Biochemist: The target is a type II toxin-antitoxin system RelE/ParE family toxin from Bacteroidota.

Target sequence: MADYAFLFVPIAANEYEEAFRWYEEKSVIAADGFIVAVQEAVNAVCTHPERYRNTYKNLRELTLKKYPFNLIYYIDELNKLIIIVSIYHHKRNPRRKYTKKR

Starting nanobody, numbered sequentially: QVQLVESGGGSVQAGGSLRLSCAASGYLNSFDSMAWFRQAPGKGDERVAVIRILTRRTNYADSVKGRFTISQDNAKNTVYLQMNSLKPEDTALYYCASTNDPNDDFSNGNWGQGTQVTVSS

Predicted starting complex, target first:
Amino acid sequence: MADYAFLFVPIAANEYEEAFRWYEEKSVIAADGFIVAVQEAVNAVCTHPERYRNTYKNLRELTLKKYPFNLIYYIDELNKLIIIVSIYHHKRNPRRKYTKKR
Amino acid sequence: QVQLVESGGGSVQAGGSLRLSCAASGYLNSFDSMAWFRQAPGKGDERVAVIRILTRRTNYADSVKGRFTISQDNAKNTVYLQMNSLKPEDTALYYCASTNDPNDDFSNGNWGQGTQVTVSS
Repeated sequence: MADYAFLFVPIAANEYEEAFRWYEEKSVIAADGFIVAVQEAVNAVCTHPERYRNTYKNLRELTLKKYPFNLIYYIDELNKLIIIVSIYHHKRNPRRKYTKKR
Repeated sequence: QVQLVESGGGSVQAGGSLRLSCAASGYLNSFDSMAWFRQAPGKGDERVAVIRILTRRTNYADSVKGRFTISQDNAKNTVYLQMNSLKPEDTALYYCASTNDPNDDFSNGNWGQGTQVTVSS
């Protein structure tokens, strides 16, 4: 099984950094744990791209371990990339997670 | 395969400044971290600065703290090393690397070929 590489689109990268900064301001331990949770999720989808649920069009998602966020992605099979389109907090309006551009 | 190309090296007198650039052929948001390394003649590699691309968290070697600054420009897919208050002991081949290893192990990452920095008294 070929490993995929990842790419965060700009909006997803901003969401990640914003969430990280929010945890960092509260607790270094929580911020470090958040990084680990995101890294584990990205590694999981890069290793097993089709294992996680397809929830809207070609988008798939999985929940971060111990953090109230979902990683939303699609598979670019031609380039063997996992395109991460959002790091989405559970308490936000679900419609907003699908209206962002790649 | 992503290519990394360094530029901005040269000769400068002690106390001077240089800014190195590392241009990636791909998107920075596809890497966990990028770093600047240096190798002086007859010495091993030293990791002088690391930036975690997605969070922008930075880390520096003690030998350069307060003098060197790593930064990124995602629009240009470029990482910089601003080097101030340069010393003769900063003379080295400077090269950048990228990695997708979450523990910042650059062993299997992408590496540039380097740019020479020479600091004279």

Structural biologist: All the structures and binding outcomes here are computed predictions, with no assay behind them.

Biochemist: What does L54F do in the nanobody's CDR2?

Structural biologist: Computed binding goes up, making this the current lead. Leu54 rests against the target's Phe8 and Tyr16; phenylalanine also reaches its Phe6 and Ala13. The larger ring probably fills the hydrophobic space between strand and helix better, although binder Arg56 loses its packing against target Glu17.

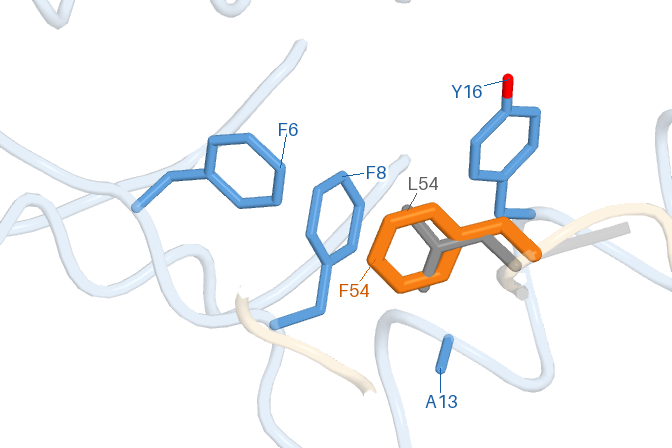
L54F beside target Phe6, Phe8, Ala13 and Tyr16, with the old side chain gray, the new one orange and target residues blue. Only one of the repeated predictions is pictured each time, with dashes for its possible hydrogen bonds; the description keeps to bonds found in a majority of the models.

Biochemist: And adding Y27L/G109D, in CDR1 and CDR3?

Structural biologist: The predicted effect is negative. Leucine, like tyrosine, touches target Leu7, and position 109 makes no lasting contact either way, so the contacts don't explain the decline.

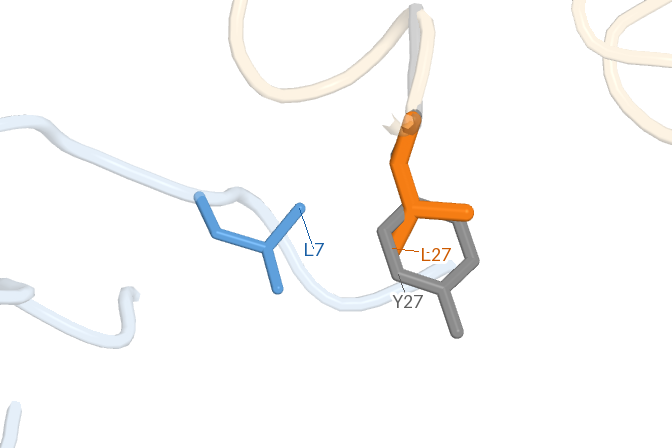
Y27L beside target Leu7.

Biochemist: What about R52I in CDR2?

Structural biologist: It is predicted to diminish binding. Arg52 only grazes target Gln39, and isoleucine loses that touch, while binder Asp32 gains a hydrogen bond to the same glutamine. These small changes leave the cause unclear.

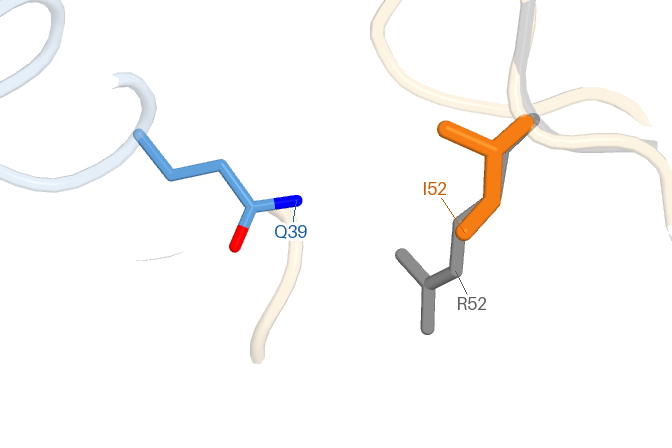
R52I near target Gln39.

Biochemist: How does N29F/R57K fare, across CDR1 and CDR2?

Structural biologist: Computed binding goes down sharply, with no reliable placement of the nanobody. In the current lead, Asn29 hydrogen-bonds to the backbone of target Phe8, and Arg57 lies against target Phe20 while forming a salt bridge with target Asp32. Either mutation could be responsible.

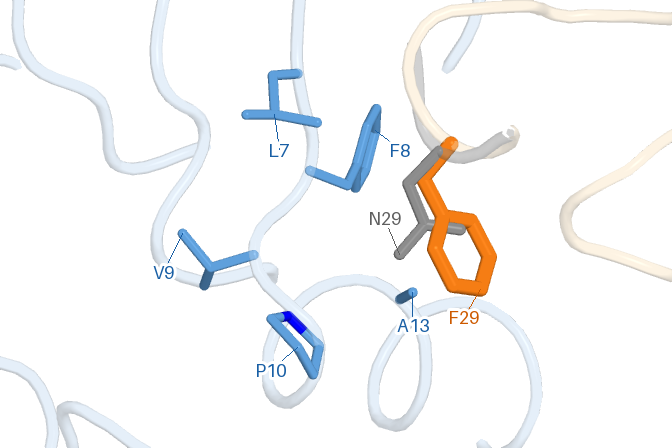
N29F overlaid on the earlier pose, near target Leu7, Phe8, Pro10 and Ala13.

Biochemist: And S30L alone, in CDR1?

Structural biologist: The predicted effect is strongly negative. Ser30 brushes target Phe6 and Leu7. There may be no room for leucine beside that strand, though the variant's pose is too uncertain to tell.

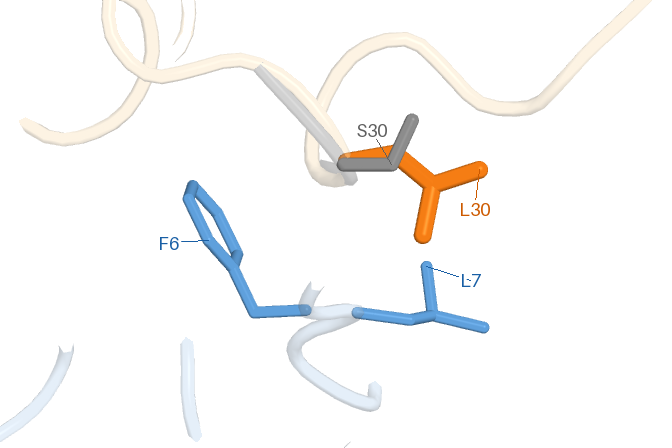
S30L overlaid on the earlier pose, beside target Phe6 and Leu7.

Biochemist: What comes of R56H/P102R, in CDR2 and CDR3?

Structural biologist: The pair is predicted to boost binding and joins the current lead. Where Arg56 skims target Glu17, histidine packs against it and forms a hydrogen bond. Arg102 keeps proline's contact with target Gln39 and adds a salt bridge to target Glu40. Binder Ser30 also gains a hydrogen bond to target Phe6's backbone. The mutations' contributions can't be separated.

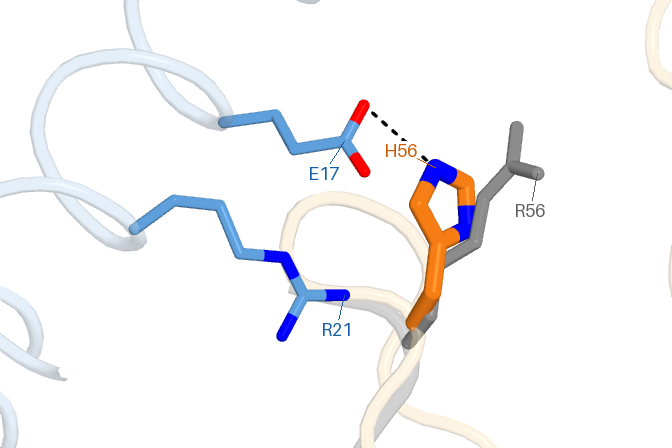
R56H beside target Glu17 and Arg21.

Biochemist: What does S30W/T55I/R57A do on that background?

Structural biologist: Computed binding goes down steeply, and no dependable pose emerges. Ser30 has its bond to the target strand at stake, Thr55 its packing against target Phe20 and Ile35, and Arg57 its salt bridges to target Glu24 and Asp32. Alanine cannot make those bridges, and tryptophan may crowd the strand.

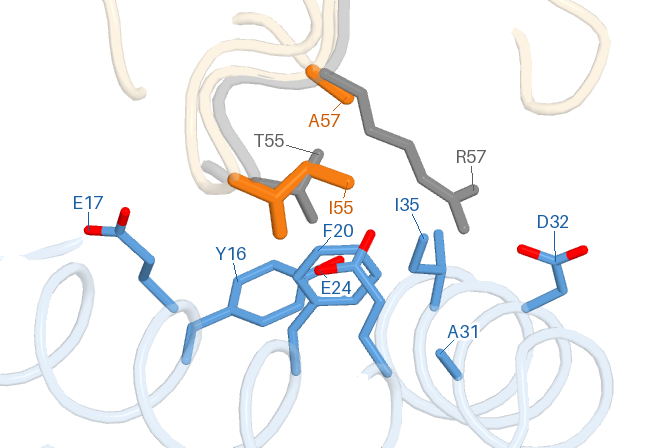
T55I/R57A overlaid on the earlier pose, near target Phe20, Glu24, Asp32 and Ile35.

Biochemist: What about D32N, in the nanobody's CDR1?

Structural biologist: The predicted effect is neutral, so the current lead stays. Both side chains make only glancing contact with target Phe6 and Gln39, and the charge seems to matter little.

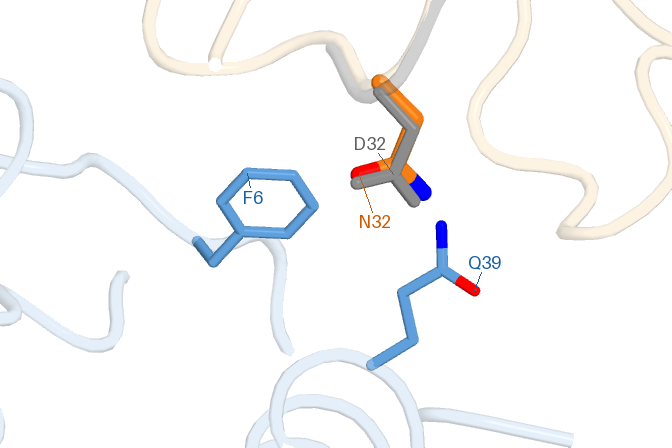
D32N near target Phe6 and Gln39.

Biochemist: And F31Y/H56R, pairing a CDR1 mutation with arginine's return?

Structural biologist: Computed binding holds about steady, and neither is kept. Either ring at 31 just brushes target Phe6. Arg56 trades histidine's hydrogen bond and packing with target Glu17 for a salt bridge, possibly an even exchange.

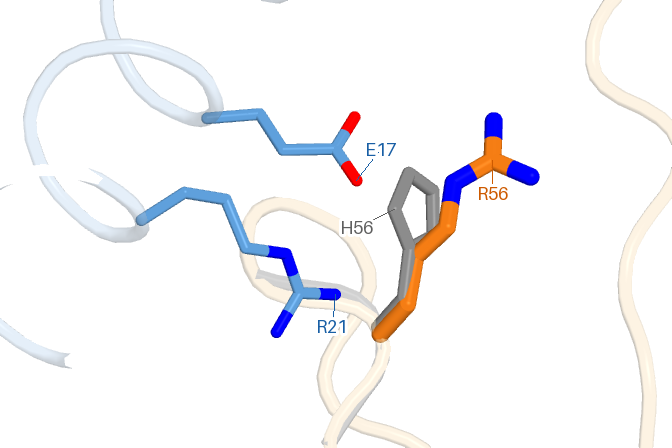
H56R beside target Glu17 and Arg21.

Biochemist: How does the N29I/R52Q/R57K trial go?

Structural biologist: It is predicted to diminish binding greatly, leaving the pose unresolved. Asn29's bonding to target Phe8, Arg52's light touch on target Gln39 and Arg57's salt bridges are all in play. Losing the asparagine amide beside the strand is one plausible cause.

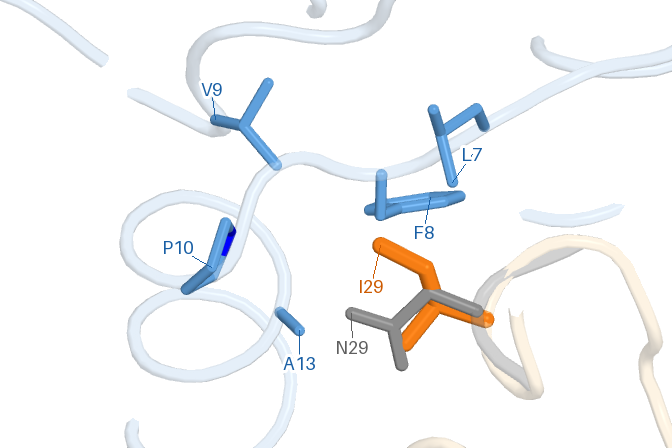
N29I overlaid on the earlier pose, near target Leu7, Phe8, Pro10 and Ala13.

Biochemist: And S30W/D32T/F54L?

Structural biologist: A large negative effect is predicted, without a trustworthy pose. Binder Asp32 has little contact to lose, but the other mutations replace the serine bonded to target Phe6 and the ring spanning strand and helix. Either could matter.

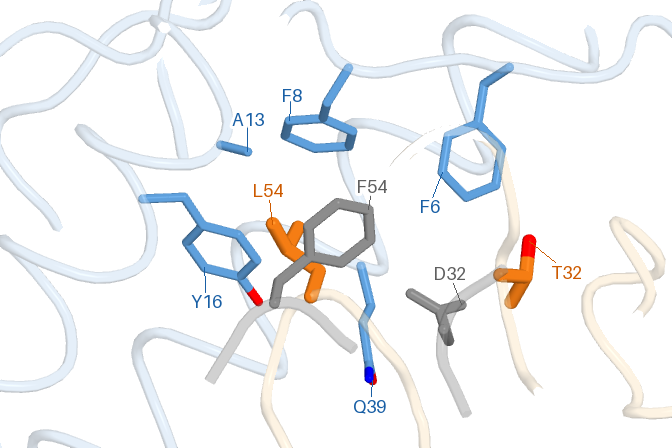
F54L/D32T with target Phe6, Phe8, Ala13, Tyr16 and Gln39.

Biochemist: What happens with D32N/T55Q/R102V, which touches every CDR?

Structural biologist: Computed binding goes up, and this becomes the current lead. Gln55 retains threonine's packing against target Phe20 and Ile35, and swaps a backbone hydrogen bond with target Arg21 for a bond to target Tyr16. Asn32 now sits against target Gln39, as Val102 does. The salt bridges from binder 102 to target Glu40 and from binder Arg57 to target Asp32 disappear, so both seem dispensable. D32N alone is neutral earlier, which points toward the other mutations or the combination.

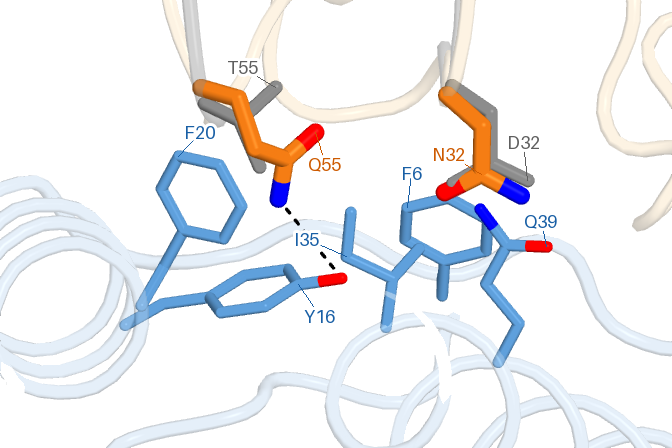
T55Q/D32N with target Phe6, Tyr16, Phe20, Ile35 and Gln39.

Biochemist: What does Y27N/R57N do from there?

Structural biologist: It is predicted to diminish binding severely, and the nanobody can't be placed with confidence. Tyr27 covers target Leu7, while Arg57 lies along target Phe20 and pairs with target Glu24. Short, neutral asparagines probably suit neither role.

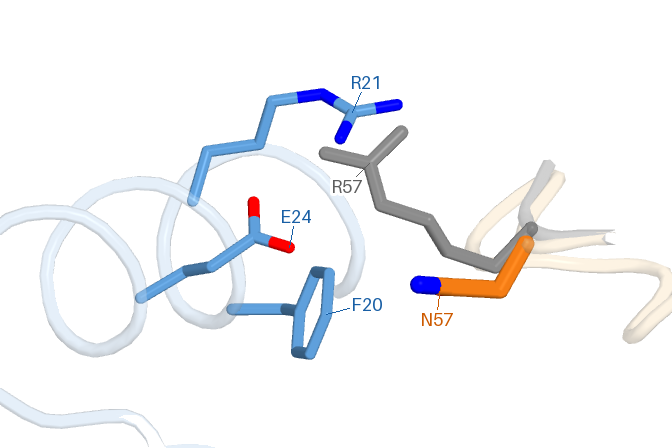
R57N overlaid on the earlier pose, near target Phe20, Arg21 and Glu24.

Biochemist: And N32F/R57K?

Structural biologist: Computed binding is essentially unchanged, so the current lead stands. Phe32 extends asparagine's contact with target Gln39 to target Phe6 and Val42. Lysine preserves the contacts with target Phe20 and Glu24, without arginine's close approach to the positive target Arg21. That tolerance suggests the earlier losses involving R57K owe more to its partner mutations.

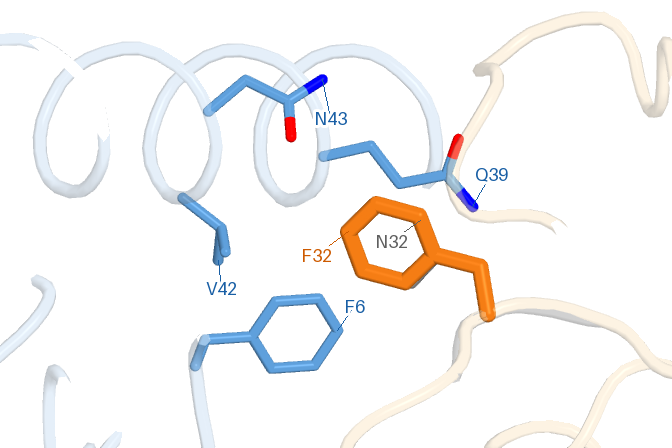
N32F beside target Phe6, Gln39, Val42 and Asn43.

Biochemist: How about N29H/R52L?

Structural biologist: The predicted effect is heavily negative. His29 reaches the target helix at Ala13, Tyr16 and Glu17 but loses asparagine's hydrogen bonds to target Phe8, while position 52 loses a faint touch on target Ile35. The pose shifts, costing binder Ser30, Asn32 and Phe54 contacts too. New helix contacts apparently don't compensate for leaving the strand's backbone.

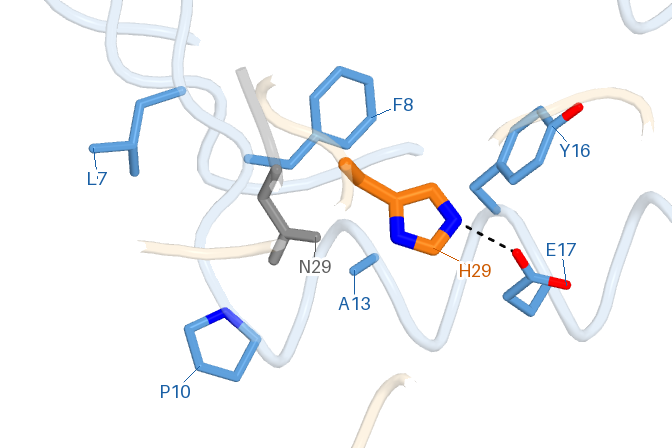
N29H with target Phe8, Ala13, Tyr16 and Glu17.

Biochemist: What about the neighbors F31Y/N32I?

Structural biologist: Computed binding goes down. Position 31 still grazes target Phe6, and 32 still meets target Gln39, so the contacts offer no explanation.

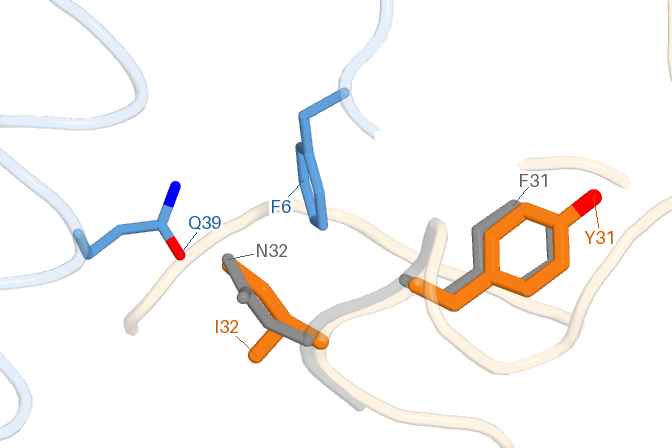
F31Y/N32I near target Phe6 and Gln39.

Biochemist: And Y27P/F54L?

Structural biologist: Together they are predicted to diminish binding markedly. Proline keeps tyrosine's contact with target Leu7, but Leu54 gives up target Phe6 and Ala13. Binder Ser30's hydrogen bond and His56's packing also vanish. This fits the ring's benefit in the first trial, though proline may also distort CDR1.

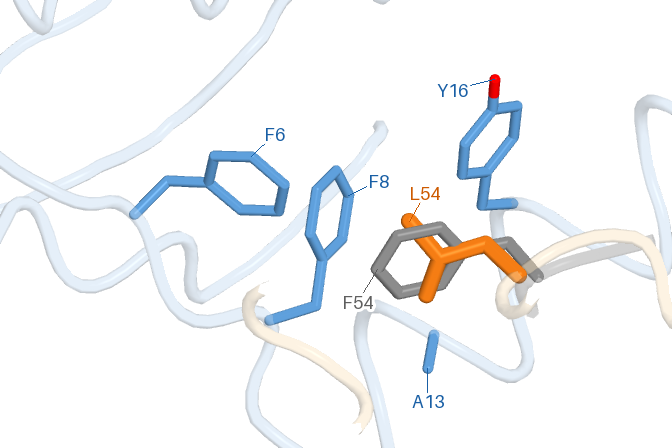
F54L beside target Phe6, Phe8, Ala13 and Tyr16.

Biochemist: What does F31E do by itself?

Structural biologist: Its predicted effect is negative. Both residues scarcely reach target Phe6, so direct contacts don't account for it. The ring may help support the binder's own loop.

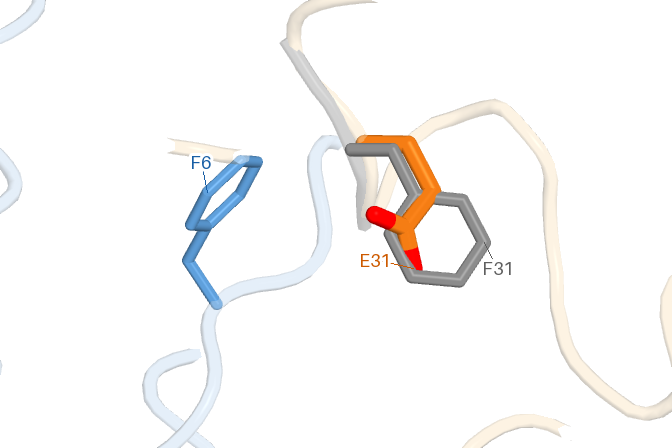
F31E near target Phe6.

Biochemist: And Q55M/H56R/R57V, along CDR2?

Structural biologist: Computed binding goes far down. Methionine keeps the hydrophobic packing but exchanges the hydrogen bond to target Tyr16 for a backbone bond with target Arg21. Arg56 only skims target Glu17, Val57 loses target Phe20 and Glu24, and binder Asn32 slips off target Gln39. Losing the long, positive side chain at 57 probably contributes, but isn't isolated.

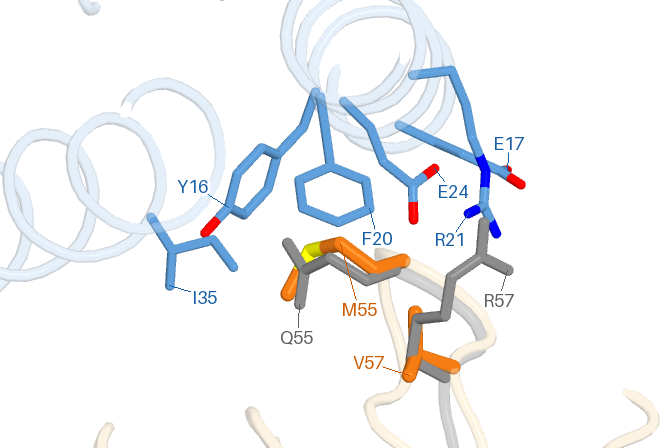
Q55M/R57V with target Tyr16, Phe20, Arg21, Glu24 and Ile35.

Biochemist: Which design comes out best overall?

Structural biologist: The one from the twelfth trial, carrying D32N/L54F/T55Q/R56H/P102V relative to the start. Its predicted binding is far better, and its interface is modelled with confidence.

Final sequence: QVQLVESGGGSVQAGGSLRLSCAASGYLNSFNSMAWFRQAPGKGDERVAVIRIFQHRTNYADSVKGRFTISQDNAKNTVYLQMNSLKPEDTALYYCASTNDVNDDFSNGNWGQGTQVTVSS

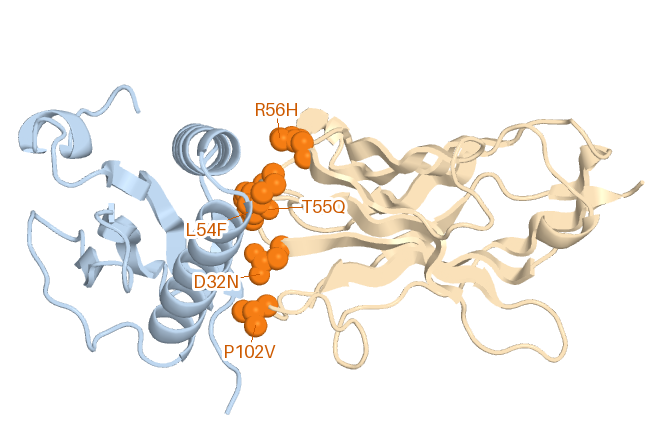
The final complex, with the target pale blue, the binder pale orange and side chains that differ from the start as orange spheres.

Biochemist: So what does this target want from a binder?

Structural biologist: The predictions favor a hold on both its strand and its helices. On the binder, that means Asn29 and a small Ser30 bonding to the strand's backbone, and an aromatic ring at 54 spanning target Phe6, Phe8, Ala13 and Tyr16, the only gain traced to a single mutation.

With less certainty, they favor glutamine at 55 for packing and hydrogen bonding, histidine or arginine at 56 facing target Glu17, and arginine or lysine at 57 reaching across target Phe20 to Glu24. Binder Tyr27 covers target Leu7, while Asn32 and Val102 meet target Gln39. The predictions argue against replacing Asn29, adding bulk at 30, putting glutamate at 31 or isoleucine at 52, returning to leucine at 54, or making 57 short and uncharged.